Changing a nanobody against a bacterial Fido domain protein

The target is a bacterial Fido domain-containing protein: MIQFPTLEEALELHQNLIQHFGGTKGIRDPGLLESALFRPQTGYYKDLAQMAAALMESLLLNHPFVDGNKRTAFFLTDIFLRMNGWKIKIEPQVGYHFIKKNLTGAEVRLPQIDKWIRKHLRRLRSETVS

The starting nanobody, numbered sequentially along its chain, is: QVQLQESGGGLVQAGSSLRLACAATGSDYRIVAMGWYRQAPGKQRGMVAIIISPSEIIYADSVKGRFTISRDNAKNTVYLQMNSLKPEDTATYYCHAGARRSSSLSVRYDLYWGQGTQVTVSS

Computed backbone of the complex, before any changes:
């Protein structure tokens, strides 16, 4: 069963990112944040990676926060994947710069995000102690 | 609970237009998205159009350019304007909503469905 982030989890993540990396606090449009959070649940997307790409695309296009939208798009997408047993295997700063350089602007596209996510998608591994 | 009531279906000739409407009722819910899905006999239910926000509207490829979805937030109502109807558009059309309880930010979004309205397009 696929797990999806709540509004509270997204807001807490954004607050933590602003505290760590800086920037202006606040939400510009809470409705656009909820739209992004719901989009993966429409039943339109075929698998977890495509759902993650939809979440990321919506956050990048909707700009729901005053600041930190690109970082939030990266980290919230990674959290969504981790809630479901996967991760984006890339240094966060490298991921942010990729988004800024290649997925920024008025024409962010789901197929390009999907391809990028699949390239870096890895299964979470339990730490083995015994 | 969110309750969805569809209207506007019927029997029409190919090339005709129809407008579907769906009103949402209920209290203590934040409706995030509304849309239309359809199911023809022997087929799985498929997305037709969904409006998630003013800038996030998704159409199935088979209806792009012919169907237009719109939403009146004041009335909690979604509309589907269906132009240039084809026999292959024949299906039961279901209203759909994504929503959460308005009292909590820690709850998940739920999926809601109407009872369906029949659209039949004859050649």
């Amino acid at each position: 069963m696929i797990q999806f982030p709540t509004l509270e989890e997204a807001l807490e993540l954004h607050q933590n990112l602003i505290q760590h990396f800086g920037g202006t606090k606040g939400i510009r449009d809470p409705g656009l944040l909820e739209s992004a959070l719901f989009r993966p649940q429409t039943g339109y997307y075929k698998d977890l990676a495509q759902m993650a790409a939809a979440l990321m695309e919506s956050l990048l296009l909707n700009h729901p926060f005053v600041d930190g939208n690109k970082r939030t798009a990266f980290f919230l997408t990674d959290i969504f994947l981790r809630m479901n047993g996967w991760k984006i295997k890339i240094e966060p700063q490298v991921g942010y710069h990729f988004i800024k350089k290649n997925l920024t602007g008025a024409e962010v596209r789901l197929p390009q995000i999907d391809k990028w996510i699949r390239k870096h998608l890895r299964r979470l591994r339990s730490e083995t102690v015994s | 609970q969110v309750q969805l009531q569809e209207s506007g279906g019927g029997l029409v000739q190919a090339g005709s237009s129809l407008r579907l409407a769906c009103a949402a009722t209920g209290s203590d819910y934040r409706i995030v998205a509304m849309g239309w899905y359809r199911q023809a006999p022997g087929k799985q239910r498929g997305m037709v159009a969904i409006i998630i926000s003013p800038s996030e509207i998704i159409y199935a490829d088979s209806v792009k350019g012919r169907f237009t979805i719109s939403r009146d937030n004041a009335k909690n109502t979604v509309y589907l304007q269906m132009n240039s109807l084809k026999p292959e558009d024949t299906a039961t059309y279901y209203c759909h909503a994504g929503a959460r309880r308005s009292s909590s930010l820690s709850v998940r979004y739920d999926l809601y469905w109407g009872q369906g309205t029949q659209v039949t397009v004859s050649s």

Every structure and every effect on binding described here is computed rather than measured.

With the first change, Ser106Thr, the nanobody is predicted to bind more loosely, so the starting sequence remains the working design. Both side chains rest against the target's Glu8, but the binder's Tyr109 stops packing against target Glu34. The extra methyl group may disturb CDR3, the loop that holds both binder positions.

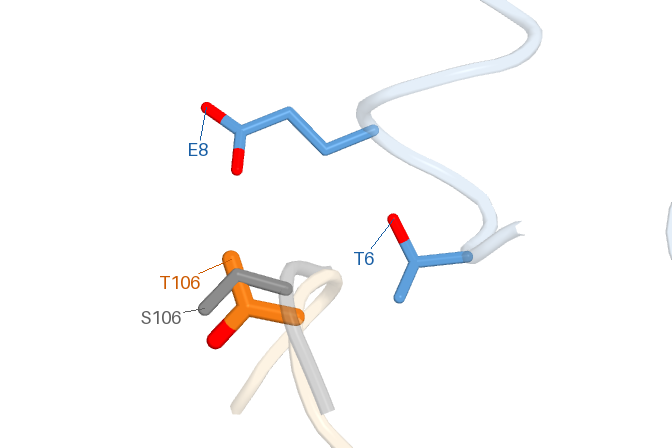
Ser106Thr beside Thr6 and Glu8, with the old side chain gray, the new one orange and target residues blue. Here and below, any dashes link polar atoms that lie close in one sampled model; the text follows the consensus of the predictions, so the two can differ.

Should the binder carry Arg30Trp/Glu56Tyr/Tyr109Leu, its predicted affinity falls sharply. The original residues supply salt bridges to the target's Glu34 and Arg39, plus a hydrogen bond to Glu34. The new side chains cannot reproduce that set, but with no reliable modelled complex, the blame cannot be divided.

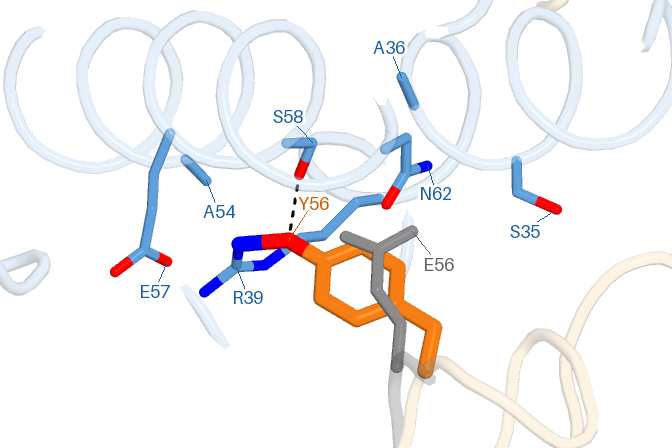
Glu56Tyr near target Arg39, Ser58 and Asn62.

Versus the working design, the Arg100His variant is predicted to be a far weaker binder. Arg100, in CDR3, forms a salt bridge with target Glu34. Histidine is shorter and mostly uncharged, which may be why the variant finds no convincing placement.

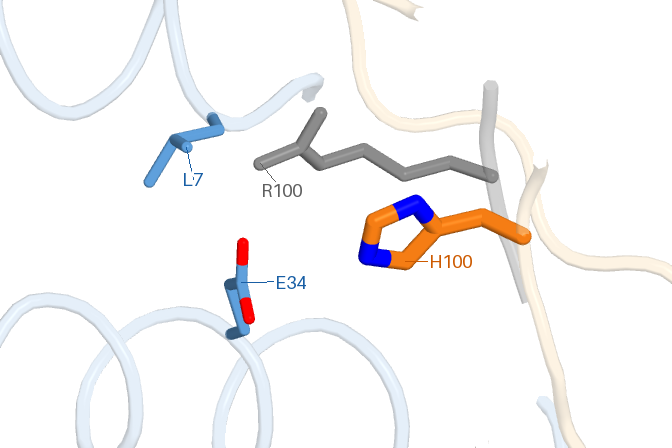
Arg100His with target Leu7 and Glu34.

With Ile52Pro, affinity is expected to decrease. In CDR2, Ile52 lies against the target's Ser35 and Arg39 and hydrogen-bonds to Ser35 through its backbone. Proline only grazes Ser35. The lost packing may outweigh a new bond from the binder's Glu56 to that serine.

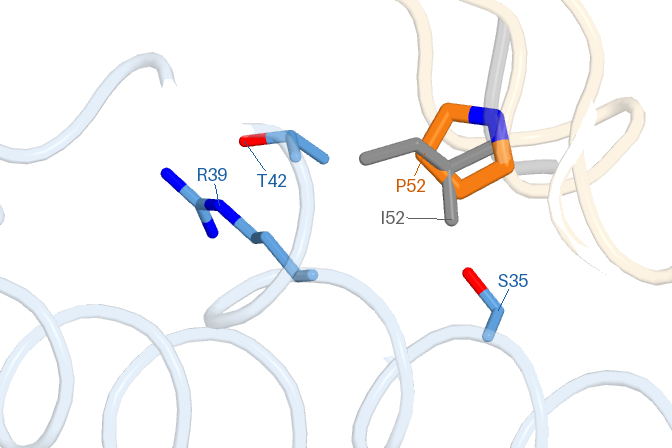
Ile52Pro with target Ser35, Arg39 and Thr42.

Given Arg30Tyr/Val32Tyr/Asp110Val, the nanobody is predicted to bind far more loosely. This step removes a salt bridge to target Glu34 and puts a large ring where valine fits against target Glu34 and Phe38. Crowding is plausible, though the modelled complex is too uncertain to show it.

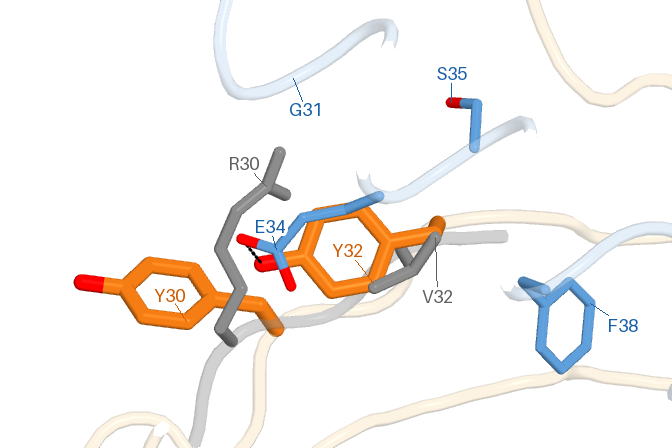
Val32Tyr and Arg30Tyr near target Glu34 and Phe38.

Should the binder carry Glu56Lys/Asp110Tyr, its computed affinity drops steeply. Lys56 puts a positive charge beside target Arg39, probably turning a salt bridge into repulsion. The binder's Asp110 only brushes target Phe38, and its replacement makes no lasting contact.

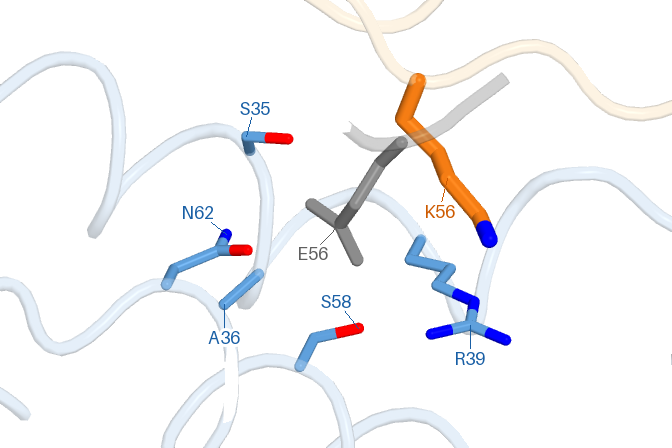
Glu56Lys among target Arg39, Ser58 and Asn62.

Against the working design, Gly98Lys/Tyr109Gln is modelled as a much weaker binder. Tyr109 lies across the target's Glu34, Leu37 and Phe38, whereas glutamine here finds no steady partner. Lys98 does reach Phe38, but the nanobody shifts, and its Leu105 loses contacts with target Leu7 and Glu8.

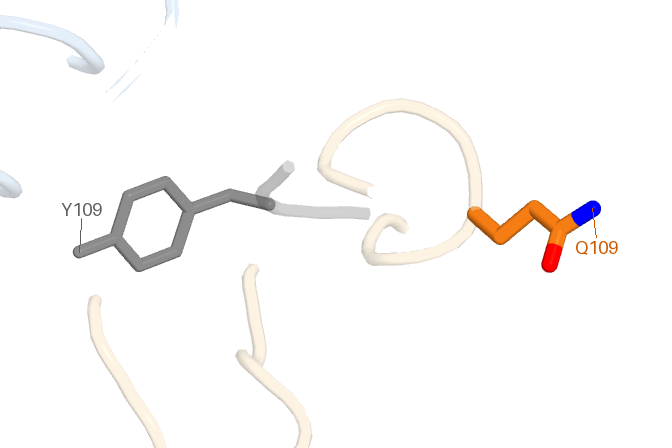
Tyr109Gln, with the earlier binder overlaid on the variant's pose.

In the case of Ile52Glu, predicted affinity decreases greatly. No dependable placement emerges. Isoleucine packs against target Ser35 and Arg39, and burying a carboxylate there may be costly even with an arginine nearby.

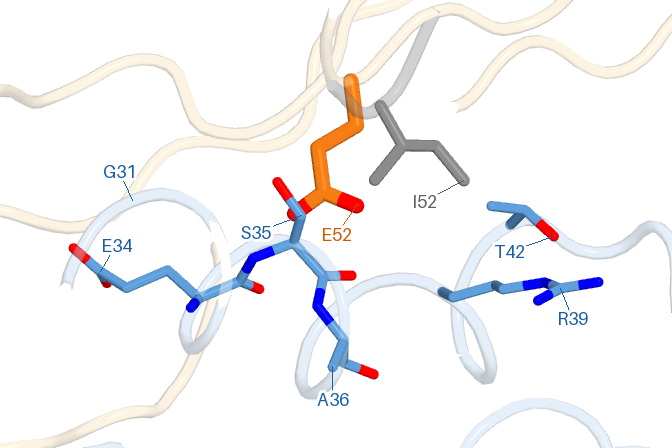
Ile52Glu overlaid on the earlier pose, near target Glu34, Ser35 and Arg39.

With Arg30Lys/Ser53Asn/Asp110Tyr, the nanobody is expected to bind much more loosely. Lys30 keeps the salt bridge to target Glu34, the backbone bond to target Ser35 passes from Ile52 to Asn53, and Tyr110 has no stable contact. These contacts do not explain so large a loss.

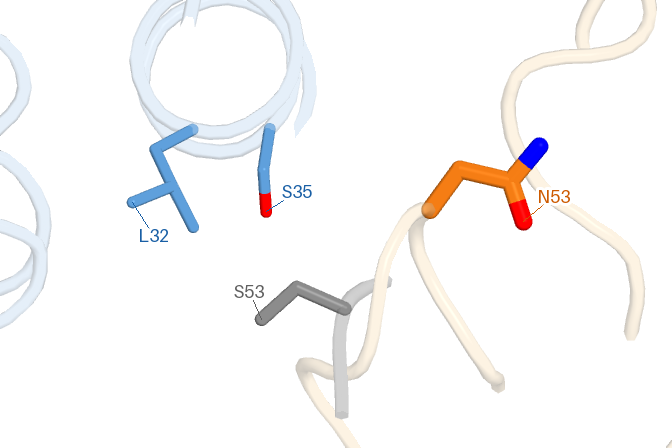
Ser53Asn beside target Leu32 and Ser35.

Should the binder carry Arg30Tyr/Ala33Val, its predicted affinity holds about steady, and the starting sequence is still the working design. Tyr30 trades the salt bridge with target Glu34 for packing. Val33 keeps alanine's contact with target Phe38 and adds Ser35, while the binder's Val32 moves from the former to the latter. Gains and losses may cancel.

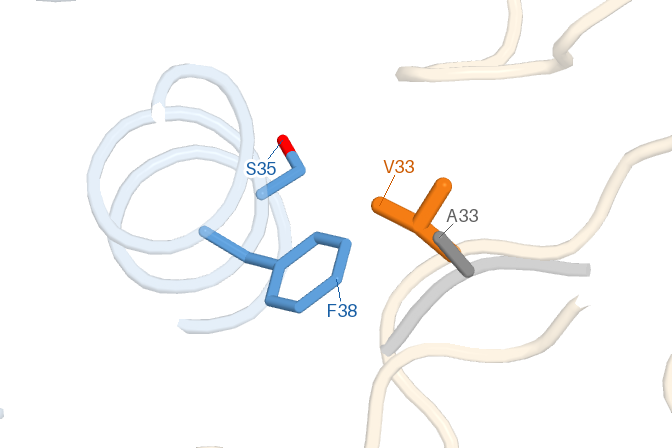
Ala33Val with target Ser35 and Phe38.

Versus the working design, the Ile52Leu variant is predicted to be the stronger binder, and it is carried forward. Leucine stays against target Arg39 but gives up the packing and backbone bond at target Ser35, so that bond seems dispensable. The contacts alone do not explain the gain. Leucine branches farther from the backbone and may simply fit more comfortably.

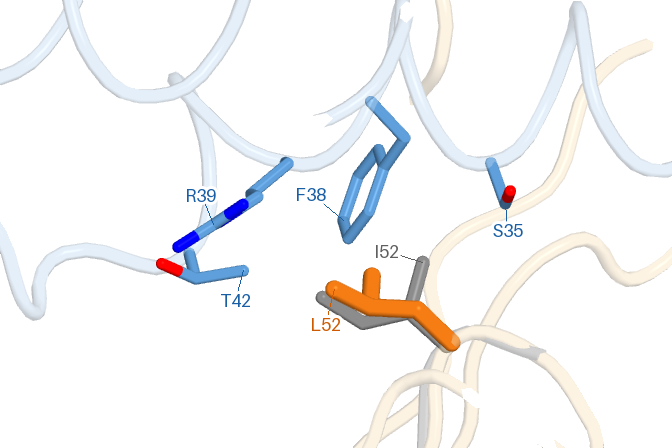
Ile52Leu among target Ser35, Phe38, Arg39 and Thr42.

With Leu105Ile/Leu111His added, affinity is expected to increase, and both changes join the working design. Ile105 keeps the packing on target Leu7 and Glu8, though it holds a backbone bond only to Glu8. His111 still leans on target Phe38 and now also meets target Gln41, hydrogen-bonding to its backbone. Elsewhere, the binder's Leu52 reaches Phe38. A ring that both packs and bonds plausibly suits position 111, but neither change is tested alone.

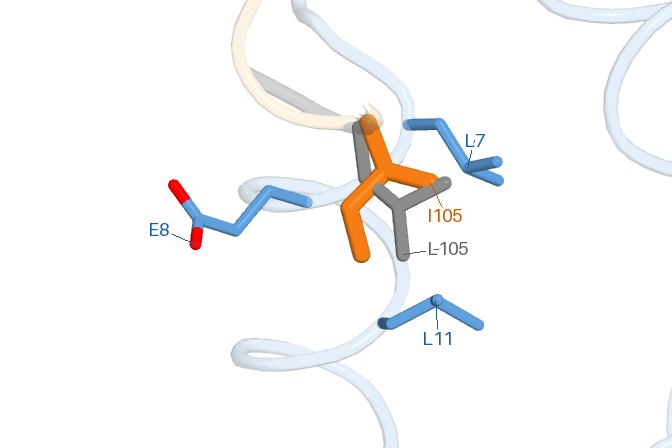
Leu105Ile beside target Leu7, Glu8 and Leu11.

Given Arg108Pro, the nanobody is predicted to bind about as tightly as the working design, and the change is set aside. Proline keeps the contact with target Thr6 and loses a hydrogen bond to the backbone of target Phe4. Either that bond is worth little or a stiffer loop makes up for it.

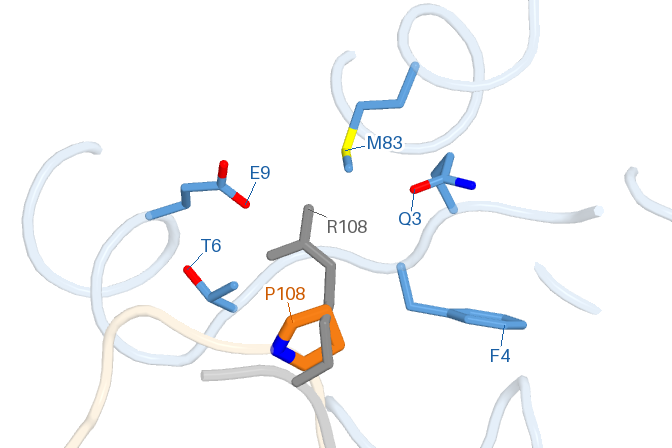
Arg108Pro near target Phe4 and Thr6.

Should the binder carry Pro54Asp/Ile58Trp/Tyr109Gln, its modelled affinity falls. Asp54, like the proline before it, has no steady partner, and Trp58 keeps target Arg39 but leaves target Tyr44. This time Gln109 hydrogen-bonds to the target's Gln41 and the backbone of Glu34 and Phe38. Meanwhile the binder's Glu56 loses its salt bridge to Arg39, so the cost could lie in either loop.

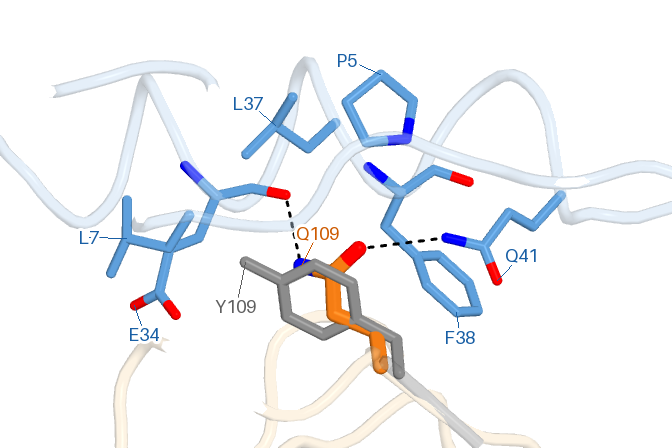
Tyr109Gln among target Glu34, Leu37, Phe38 and Gln41.

Next to the working design, Leu52Ile/Val107Gly/His111Leu is computed to be the weaker binder. It undoes two accepted changes. Ile52 regains its bond to target Ser35 but leaves target Phe38, and Leu111 lets go of target Gln41. Position 107 only skims target Thr6 either way. The result fits a preference for Leu52 and His111, although glycine's flexibility could also contribute.

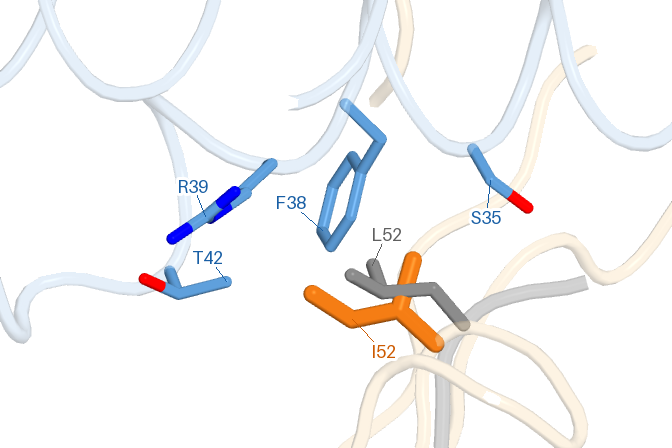
Leu52Ile with target Ser35, Phe38, Arg39 and Thr42.

In the case of Ile58Leu, predicted affinity stays about where it is, and the working design keeps isoleucine. Packing against target Arg39 and Tyr44 gives way to glancing contact with target Thr42 and Tyr45, which suggests that the exact fit here matters little.

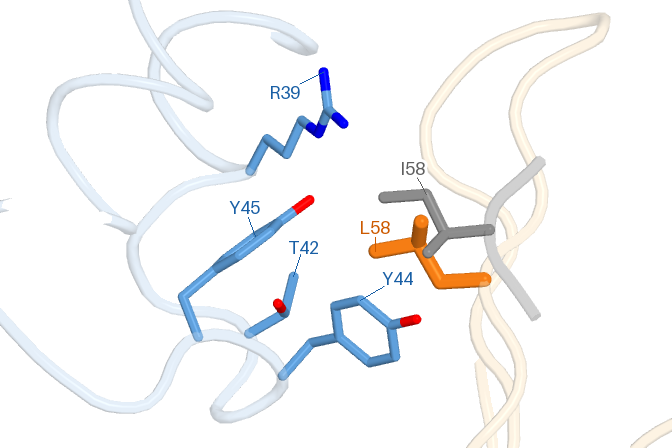
Ile58Leu near target Arg39, Thr42, Tyr44 and Tyr45.

With Ser53Ile/Pro54Asn/Arg108Pro, the nanobody is predicted to bind more tightly, and all three changes are kept. Ile53 settles against target Gly31, and Asn54 packs on target Ser35, bonding to it through both side chain and backbone. Their predecessors hardly engaged the target. The binder's Glu56 loses hydrogen bonds to target Ser35 and Ser58, and Pro108 again rests on target Thr6. Since Arg108Pro alone makes little difference, the gain probably comes from one or both CDR2 changes.

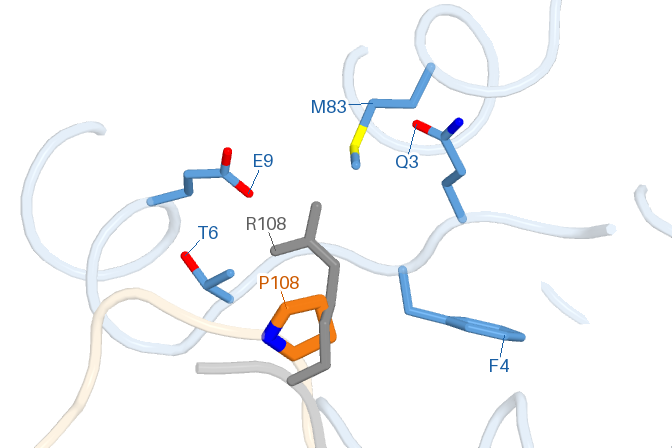
Arg108Pro with target Gln3, Phe4, Thr6 and Glu9.

The best design overall carries Ile52Leu/Ser53Ile/Pro54Asn/Leu105Ile/Arg108Pro/Leu111His and is predicted to bind far more tightly than the start, with a confidently modelled interface: QVQLQESGGGLVQAGSSLRLACAATGSDYRIVAMGWYRQAPGKQRGMVAIILINSEIIYADSVKGRFTISRDNAKNTVYLQMNSLKPEDTATYYCHAGARRSSSISVPYDHYWGQGTQVTVSS

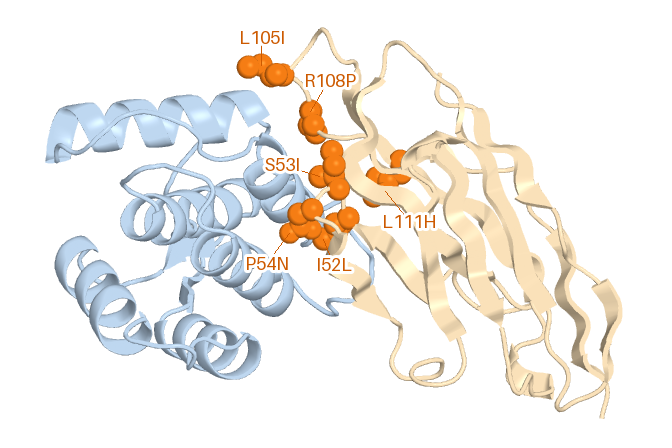
The final complex, with the target pale blue, the binder pale orange and the side chains that differ from the start as orange spheres.

The predictions favor a binder that surrounds the target's Phe38 with nonpolar and aromatic groups and matches the charges on either side. Binder Val32, Ala33, His96, Tyr109 and His111 cover that ring. Arg30 and Arg100 pair with target Glu34, and Glu56 pairs with target Arg39. Arg100 has the most direct support, while Arg30 can give way to tyrosine when Val33 accompanies it. At the edges, framework residues Tyr37 and Met47 hold the target loop from Thr42 to Tyr44, and Ile105 lies on target Leu7 and Glu8.

Among the residues tried at binder position 52, the predictions prefer leucine. They also favor a nonpolar side chain at 53 and side chains that both pack and hydrogen-bond at 54 and 111, though only as parts of combined changes. Positions 58 and 108 allow some variation. The changes to avoid are proline or glutamate at 52, histidine at 100 and threonine at 106. Every combination that replaces Glu56, Tyr109 or Asp110 also lowers predicted affinity, so although none is tested alone, the two acids and the tyrosine are safest left in place.